# Changing a nanobody against a PrcB family protein

The target is a protease complex subunit PrcB family protein from Thermoanaerobacterium: MNNEEVIHMMLKKATTLPQNVQDVLNKMLDHQDYSLVSSNGLYYIIATRGEMRTSGYSINIDDAKIIKDSDDTTLEVNVSYVNPARDSYVSQVLTYPHDVKSFTYDGKITKVIINTKVGRNITKVNYIKM

The starting binder is a nanobody: EVQLVESGGGLVQAGGSLRLSCAASGSIFSNAIMGWYRQAPGKQRVVVASILPTGRADYSNSVKGRFTISRDNAKNTVYLQMNSLKPEDTAVYYCWLLNGGGKNYWGQGTQVTVSS

In silico complex, binder last:
Amino acid sequence: MNNEEVIHMMLKKATTLPQNVQDVLNKMLDHQDYSLVSSNGLYYIIATRGEMRTSGYSINIDDAKIIKDSDDTTLEVNVSYVNPARDSYVSQVLTYPHDVKSFTYDGKITKVIINTKVGRNITKVNYIKM
Amino acid sequence: EVQLVESGGGLVQAGGSLRLSCAASGSIFSNAIMGWYRQAPGKQRVVVASILPTGRADYSNSVKGRFTISRDNAKNTVYLQMNSLKPEDTAVYYCWLLNGGGKNYWGQGTQVTVSS
């Protein structure tokens, strides 16, 4: 029986970050991680790839949805990684690929699931950082 | 726009020490990463050390244990303490800043020459 409510979130690119969100991002830049941070009525999804030796790497938070059931309000996030093609020209400079998206939600998120995609490979990881 | 100004290079005998400084000015994001690259004659420019806004540093293998990078976030200034210098360290050293939007900025470079 489908008791679940699904709400697709309107993600906005977060270009100006509240200080508490910026502080979390700064601590994550050198390693691969995900975080969900709330600030002033907004939620911020942070995704980092760590330090890369060249250009050509990127990460994008593609979409997110809320799945509510009797026990949990789950945020499910889809994230895409791009690696440089074998024969592409890349700059020999350190990069720290990351993405931050914001959305509004009037409720408490109790669970986070991250689905990552590199090409057609998908990996699900449960995060509870609240 | 960001401008970077290096200082502290020069001529030093092998085994000696130098301290490089780089002051950044302009529109610098709080998540900016700073570092030092070097370019020896006839070679490509390569990373020497990098430092995150948190102060976490990383080094190339050729300089680990001899060089220390540090930063003063209030002054937007990065330093490179170079100890136990070798002739192989002779290069133009460039200050580097990666601003939060992914744009790279480079200083004009400062010559370090290590004589045997």

The target site includes a helix carrying Gln22, Asn26, Lys27 and Leu29, the loop residues Thr15, Asp30 and Glu51, and a largely hydrophobic loop, Gln92 to Pro97, leading into His98. Numbering is sequential along each chain, without an antibody scheme.

All structures, and all verdicts on binding, are computed rather than measured. Each variant builds on the working design, the best so far.

## 1. L52Y/D58E

Binder Leu52 rests against target Asp30 and Tyr96; binder Asp58 lies near the like-charged target Glu51. Does this variant at least match the starting design?

Prediction: No, it falls far short. No reliable binding mode emerges. Tyrosine may crowd the site, while glutamate keeps the negative charge.

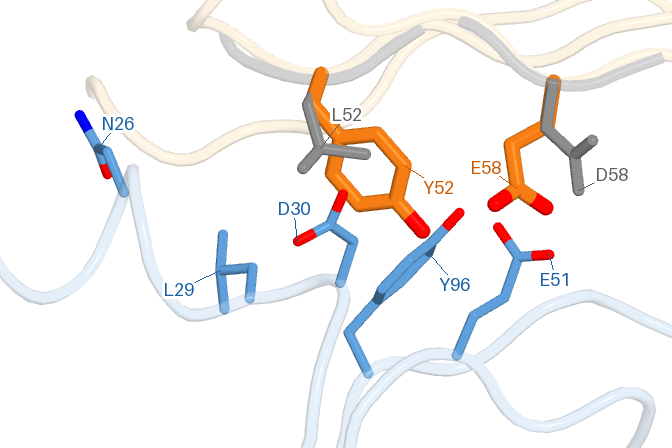
L52Y/D58E overlaid on the earlier pose, with old side chains gray, new ones orange, and target residues including Asp30, Glu51 and Tyr96 blue. Only one of the repeated predictions is pictured each time, with dashes for its possible hydrogen bonds; the description keeps to bonds found in a majority of the models.

## 2. N31H/S50M

Binder Asn31 grazes the target helix, and binder Ser50 grazes target Glu51, Leu94 and Tyr96. How does complex formation respond?

Prediction: It is strongly disfavoured. The binder cannot be placed with confidence, perhaps because one or both larger side chains lack room.

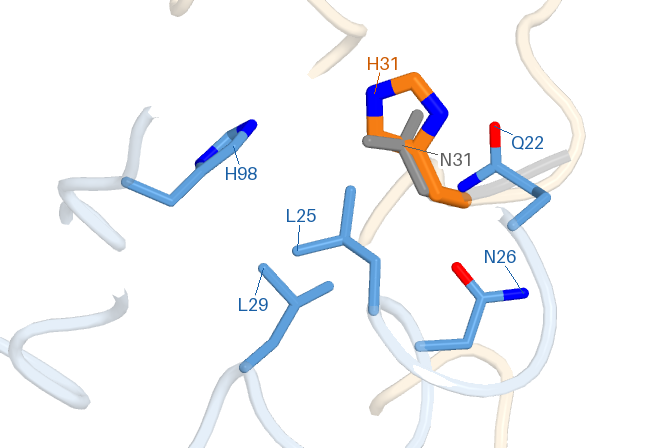
N31H overlaid on the earlier pose, beside target Gln22, Asn26 and Leu29.

## 3. L52N/R56N

Binder Leu52 and Arg56, in CDR2, both touch target Asp30, the arginine through a salt bridge. Would this swap improve the binder?

Prediction: No, it is a large setback. Its placement is uncertain, but asparagine offers neither leucine's hydrophobic surface nor arginine's charge, and either loss could matter.

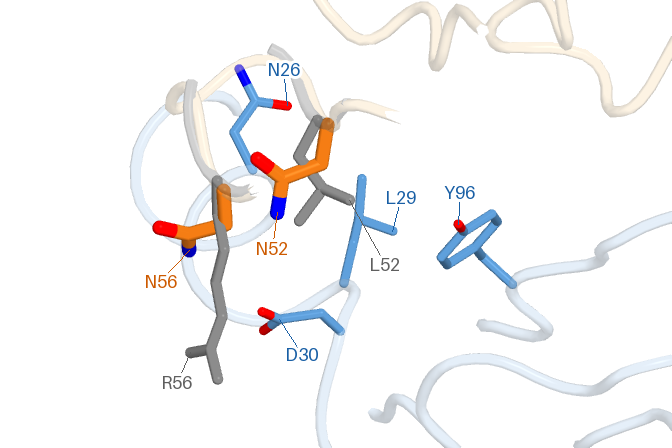
L52N/R56N overlaid on the earlier pose, beside target Asp30 and Tyr96.

## 4. L52I/L98Y

Binder Leu52 and Leu98 both lean on target Tyr96. Is this variant stronger or weaker?

Prediction: It is expected to be weaker. Binder Ile52 keeps target Asp30 but loses Tyr96, which binder Tyr98 still touches. Binder Thr54 also loses target Lys27. These losses may outweigh a new hydrogen bond from the binder's Gly100 backbone to target His98.

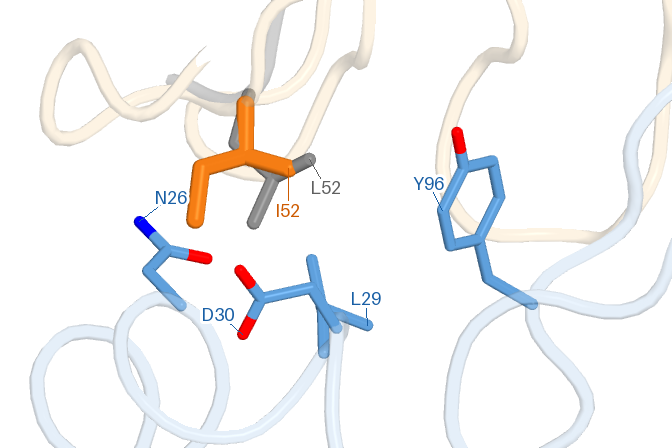
L52I beside target Asp30 and Tyr96.

## 5. S30N/L52F

Binder Ser30 brushes target Gln22 and Asn26, while binder Leu52 meets target Asp30 and Tyr96. How does this variant fare?

Prediction: It fares far worse. No dependable pose results, echoing variant 1 and suggesting that an aromatic ring fits poorly at position 52.

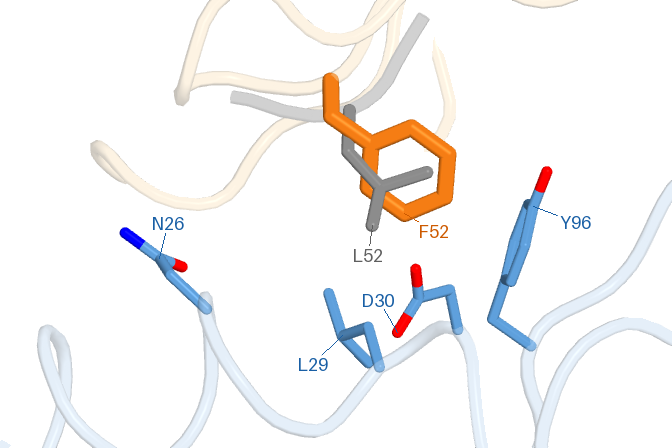
L52F beside target Leu29, Asp30 and Tyr96.

## 6. N31S/L52V

Binder Asn31 skims the target helix, and binder Leu52 touches target Asp30 and Tyr96. Does shrinking both help or hurt?

Prediction: Neither, so the working design stays. Binder Val52 loses target Asp30 but keeps Tyr96, and binder Pro53 gains target Leu29. Aliphatic contact with target Tyr96 may be what counts at position 52.

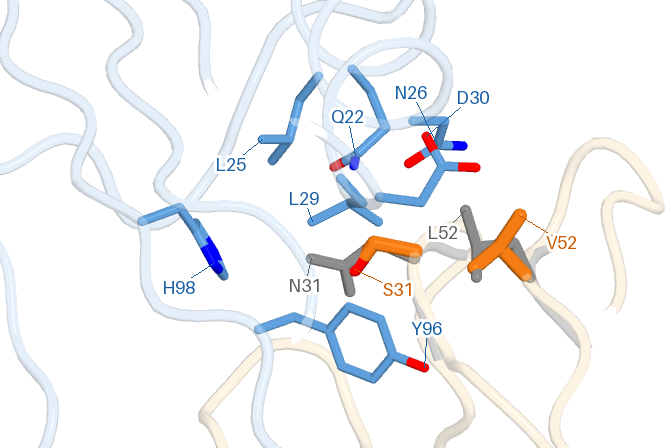
N31S/L52V beside target Asn26, Asp30 and Tyr96.

## 7. I33V/G102Q

Binder Ile33, in CDR1, contacts target Leu29 and Tyr96; binder Gly102, in CDR3, has no steady partner. Is this variant at least as good?

Prediction: Yes, it is better, and becomes the working design. Binder Val33 keeps only target Tyr96, and binder Gln102 finds no steady partner. Binder Ser30, Pro53 and Leu98 gain target Gln22, Leu29 and Thr95 respectively, although some packing against target Val93 and Leu94 is lost. The smaller valine may let the loops resettle, but neither change is isolated.

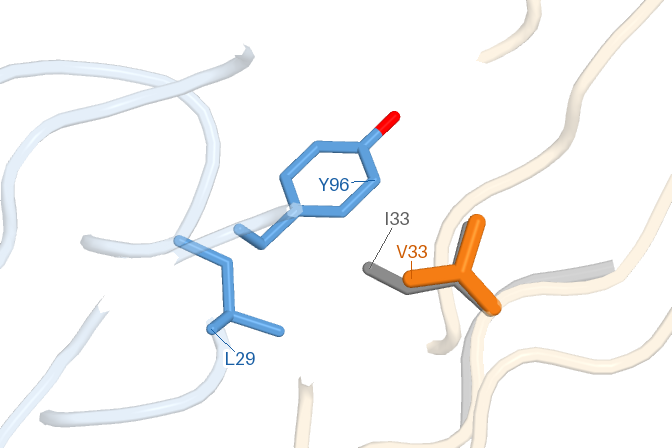
I33V beside target Leu29 and Tyr96.

## 8. V33I/L98N

Binder Val33 touches target Tyr96, and binder Leu98 lies against target Thr95 and Tyr96. What happens to complex formation?

Prediction: It is strongly disfavoured. Binder Ile33 takes target Leu29 back from binder Pro53, while binder Asn98 only grazes target Leu94. Lost hydrophobic packing at position 98 probably contributes.

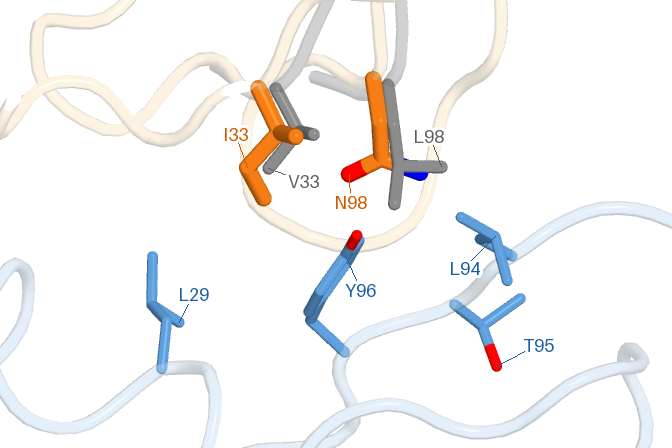
V33I/L98N beside target Leu29, Leu94, Thr95 and Tyr96.

## 9. V33L/P53L

Binder Val33 meets target Tyr96, and binder Pro53 sits against target Asn26 and Leu29. Would leucines be an improvement?

Prediction: No, they are a major setback. No trustworthy pose emerges. Added bulk, or the loss of proline's rigidity, may spoil the fit against the helix.

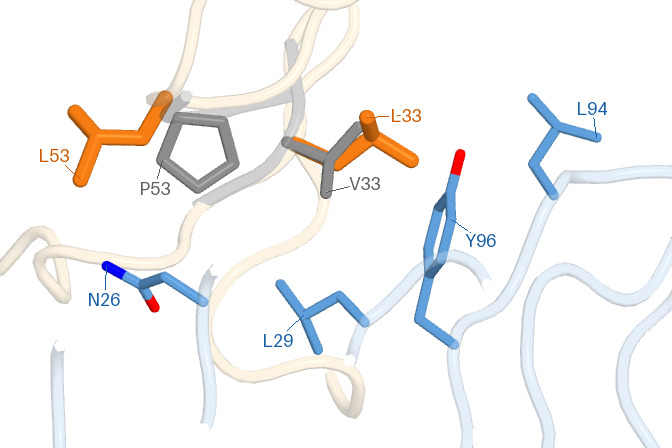
V33L/P53L overlaid on the earlier pose, beside target Asn26, Leu29 and Tyr96.

## 10. V33I/G101D

Binder Val33 contacts target Tyr96; binder Gly101 brushes target Thr95, Tyr96 and His98. Is binding stronger or weaker?

Prediction: Modelled binding is weaker. Binder Ile33 keeps target Tyr96, binder Asp101 has no steady partner, and binder Ser30 loses packing with target Gln22. Contacts are also gained at target Val93 and His98, leaving the cause unclear.

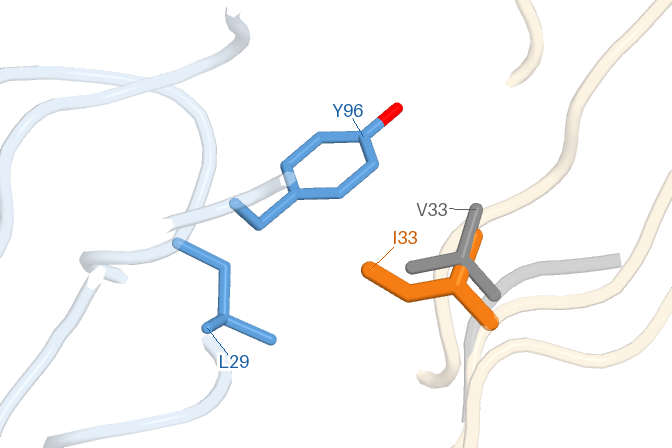
V33I beside target Leu29 and Tyr96.

## 11. G101Y/N104Q

In CDR3, binder Gly101 lightly touches target Thr95, Tyr96 and His98, and binder Asn104 skims target Val93 and Leu94. How do larger residues fare?

Prediction: They fare better, and both are carried forward. Binder Tyr101 reaches target Thr15, and binder Gln104 rests on target Val93. Binder Asn31 now contacts target Gln22 and hydrogen-bonds to target Asn26, while binder Ser30 and Leu98 release target Gln22 and Thr95. The added reach plausibly broadens the interface.

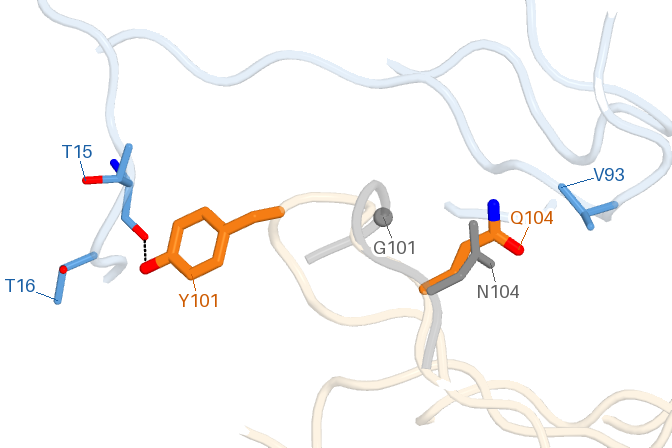
G101Y/N104Q beside target Thr15, Thr16 and Val93, with the old binder overlaid on the new pose.

## 12. M34V/R56K

Binder Met34 makes no lasting target contact; binder Arg56 presses against target Asp30 in a salt bridge. Do these changes help or hurt?

Prediction: They help, giving a new working design. Binder Lys56 keeps the bridge without the packing, and binder Val34 stays off the interface. The binder's Gly100 backbone gains a hydrogen bond to target His98, while binder Val47 loses target Leu94. Either change might act by shifting the loops.

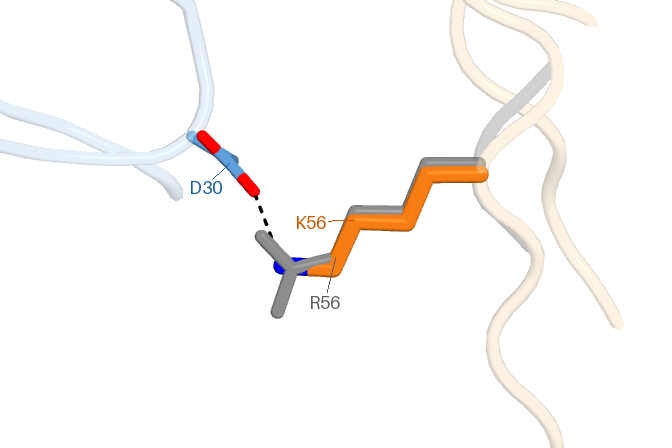
R56K beside target Asp30.

## 13. S30Y/L98G

Binder Ser30 grazes target Asn26, and binder Leu98 leans on target Tyr96. Does this variant measure up to the working design?

Prediction: No, it falls short. Binder Tyr30 merely brushes target Gln19, and binder Gly98 has no steady contact. CDR3 also loses contacts with target Thr15, Leu94 and His98, suggesting that leucine helps position this loop.

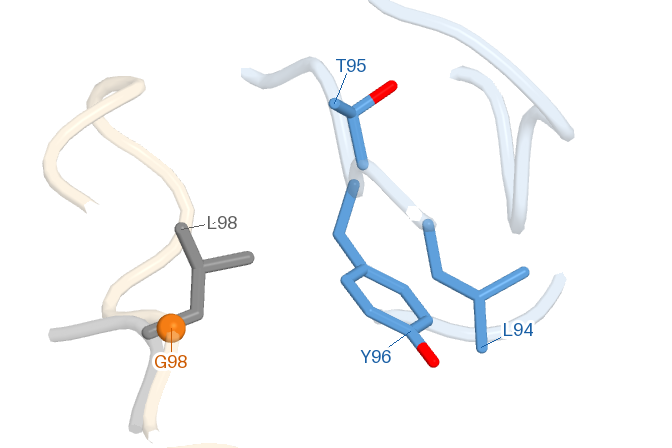
L98G beside target Leu94, Thr95 and Tyr96.

## 14. S30T/D58N

Binder Ser30 skims target Asn26, and binder Asp58 sits near the acidic target Glu51. How is complex formation affected?

Prediction: It is about unchanged, and neither change is kept. Binder Thr30 has no steady partner, and binder Asn58 just reaches target Glu51. The repulsion may be minor, or its relief offset by binder Gln102 losing target His98.

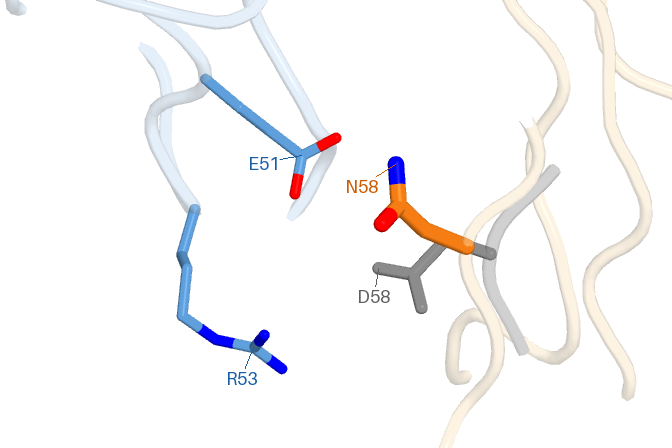
D58N beside target Glu51 and Arg53.

## 15. T54L/L98I

Binder Thr54 lies against target Asn26 and Lys27, and binder Leu98 against target Tyr96. Would this exchange be an advance?

Prediction: No, it is a setback. Both new residues keep those partners, and binder Gln102 gains a hydrogen bond to target His98. The contacts do not explain the decline.

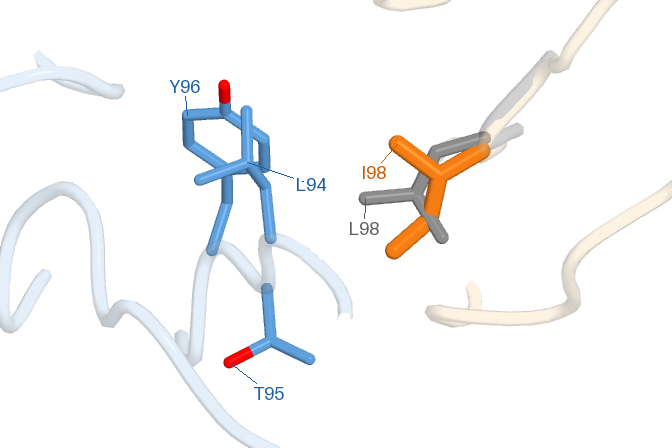
L98I beside target Leu94, Thr95 and Tyr96.

## 16. N31S/Q104M

Binder Asn31 touches target Gln22 and hydrogen-bonds to target Asn26; binder Gln104 meets target Val93. Is this a stronger or weaker binder?

Prediction: It is computed to be far weaker. Binder Ser31 and Met104 keep the packing, but the bond to target Asn26 disappears, and binder Gln102 bonds to the target's His98 backbone. The lost bond may matter: variant 6 tolerates N31S in a design that lacks it. Methionine could also contribute.

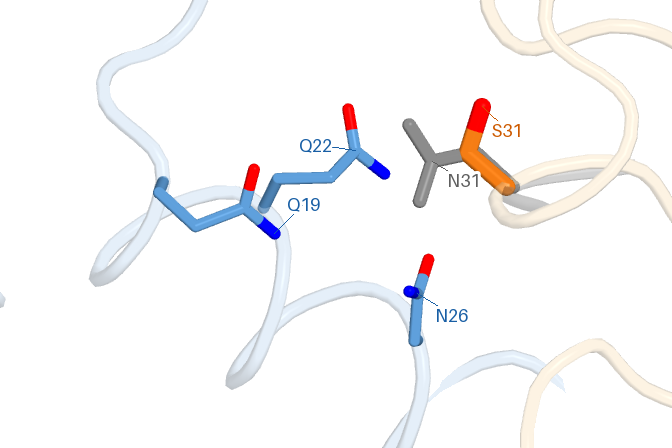
N31S beside target Gln19, Gln22 and Asn26.

## 17. N31G/D58Q

Binder Asn31 engages target Gln22 and Asn26, and binder Asp58 neighbours target Glu51. How does this pair of changes fare?

Prediction: It fares worse. Binder Gly31 and Gln58 only graze those partners. Since variant 14 tolerates a neutral residue at 58, losing asparagine's contacts is the likelier cause.

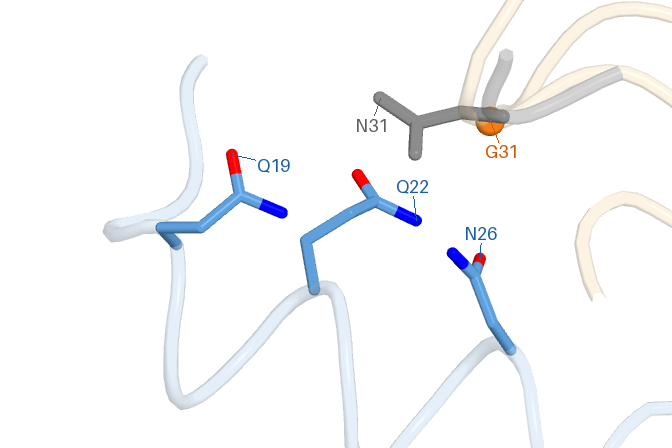
N31G beside target Gln19, Gln22 and Asn26.

## What the target wants

Variant 12 is the best overall, carrying I33V/M34V/R56K/G101Y/G102Q/N104Q, and is predicted to bind far better than the start.

Its sequence is: EVQLVESGGGLVQAGGSLRLSCAASGSIFSNAVVGWYRQAPGKQRVVVASILPTGKADYSNSVKGRFTISRDNAKNTVYLQMNSLKPEDTAVYYCWLLNGYQKQYWGQGTQVTVSS

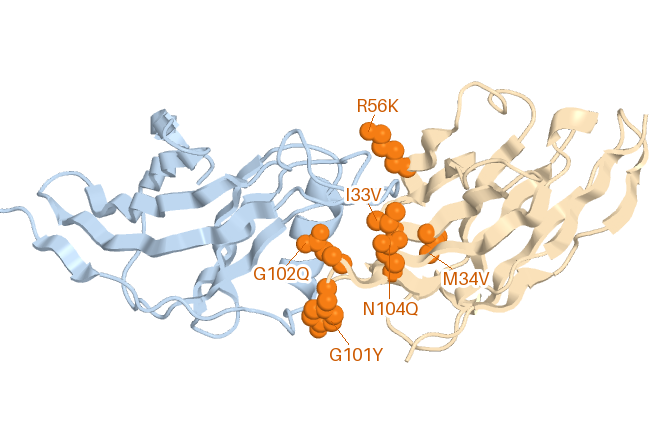
The final complex, with the target pale blue, the binder pale orange and side chains that differ from the start as orange spheres.

Because every change comes paired with another, individual preferences are inferences. The predictions favour aliphatic side chains around target Tyr96, supplied by binder Val33, Leu52 and Leu98, with valine tolerated at 52. Along the target helix they favour binder Pro53, Thr54 and a hydrogen-bonding Asn31, and beside target Asp30 a positive charge at binder position 56.

In the favoured design, binder Tyr37, Trp96, Gln104 and Trp106 cover target Val93 and Leu94, though the three aromatics are never varied. Binder Tyr101 reaches target Thr15 and hydrogen-bonds to its backbone, while binder Gly100 and Gln102 engage target His98.

In the binder, the predictions argue against aromatic or polar residues at 52, added bulk at 33, 50, 53 or 54, replacing Leu98, and shortening Asn31 once its hydrogen bond has formed.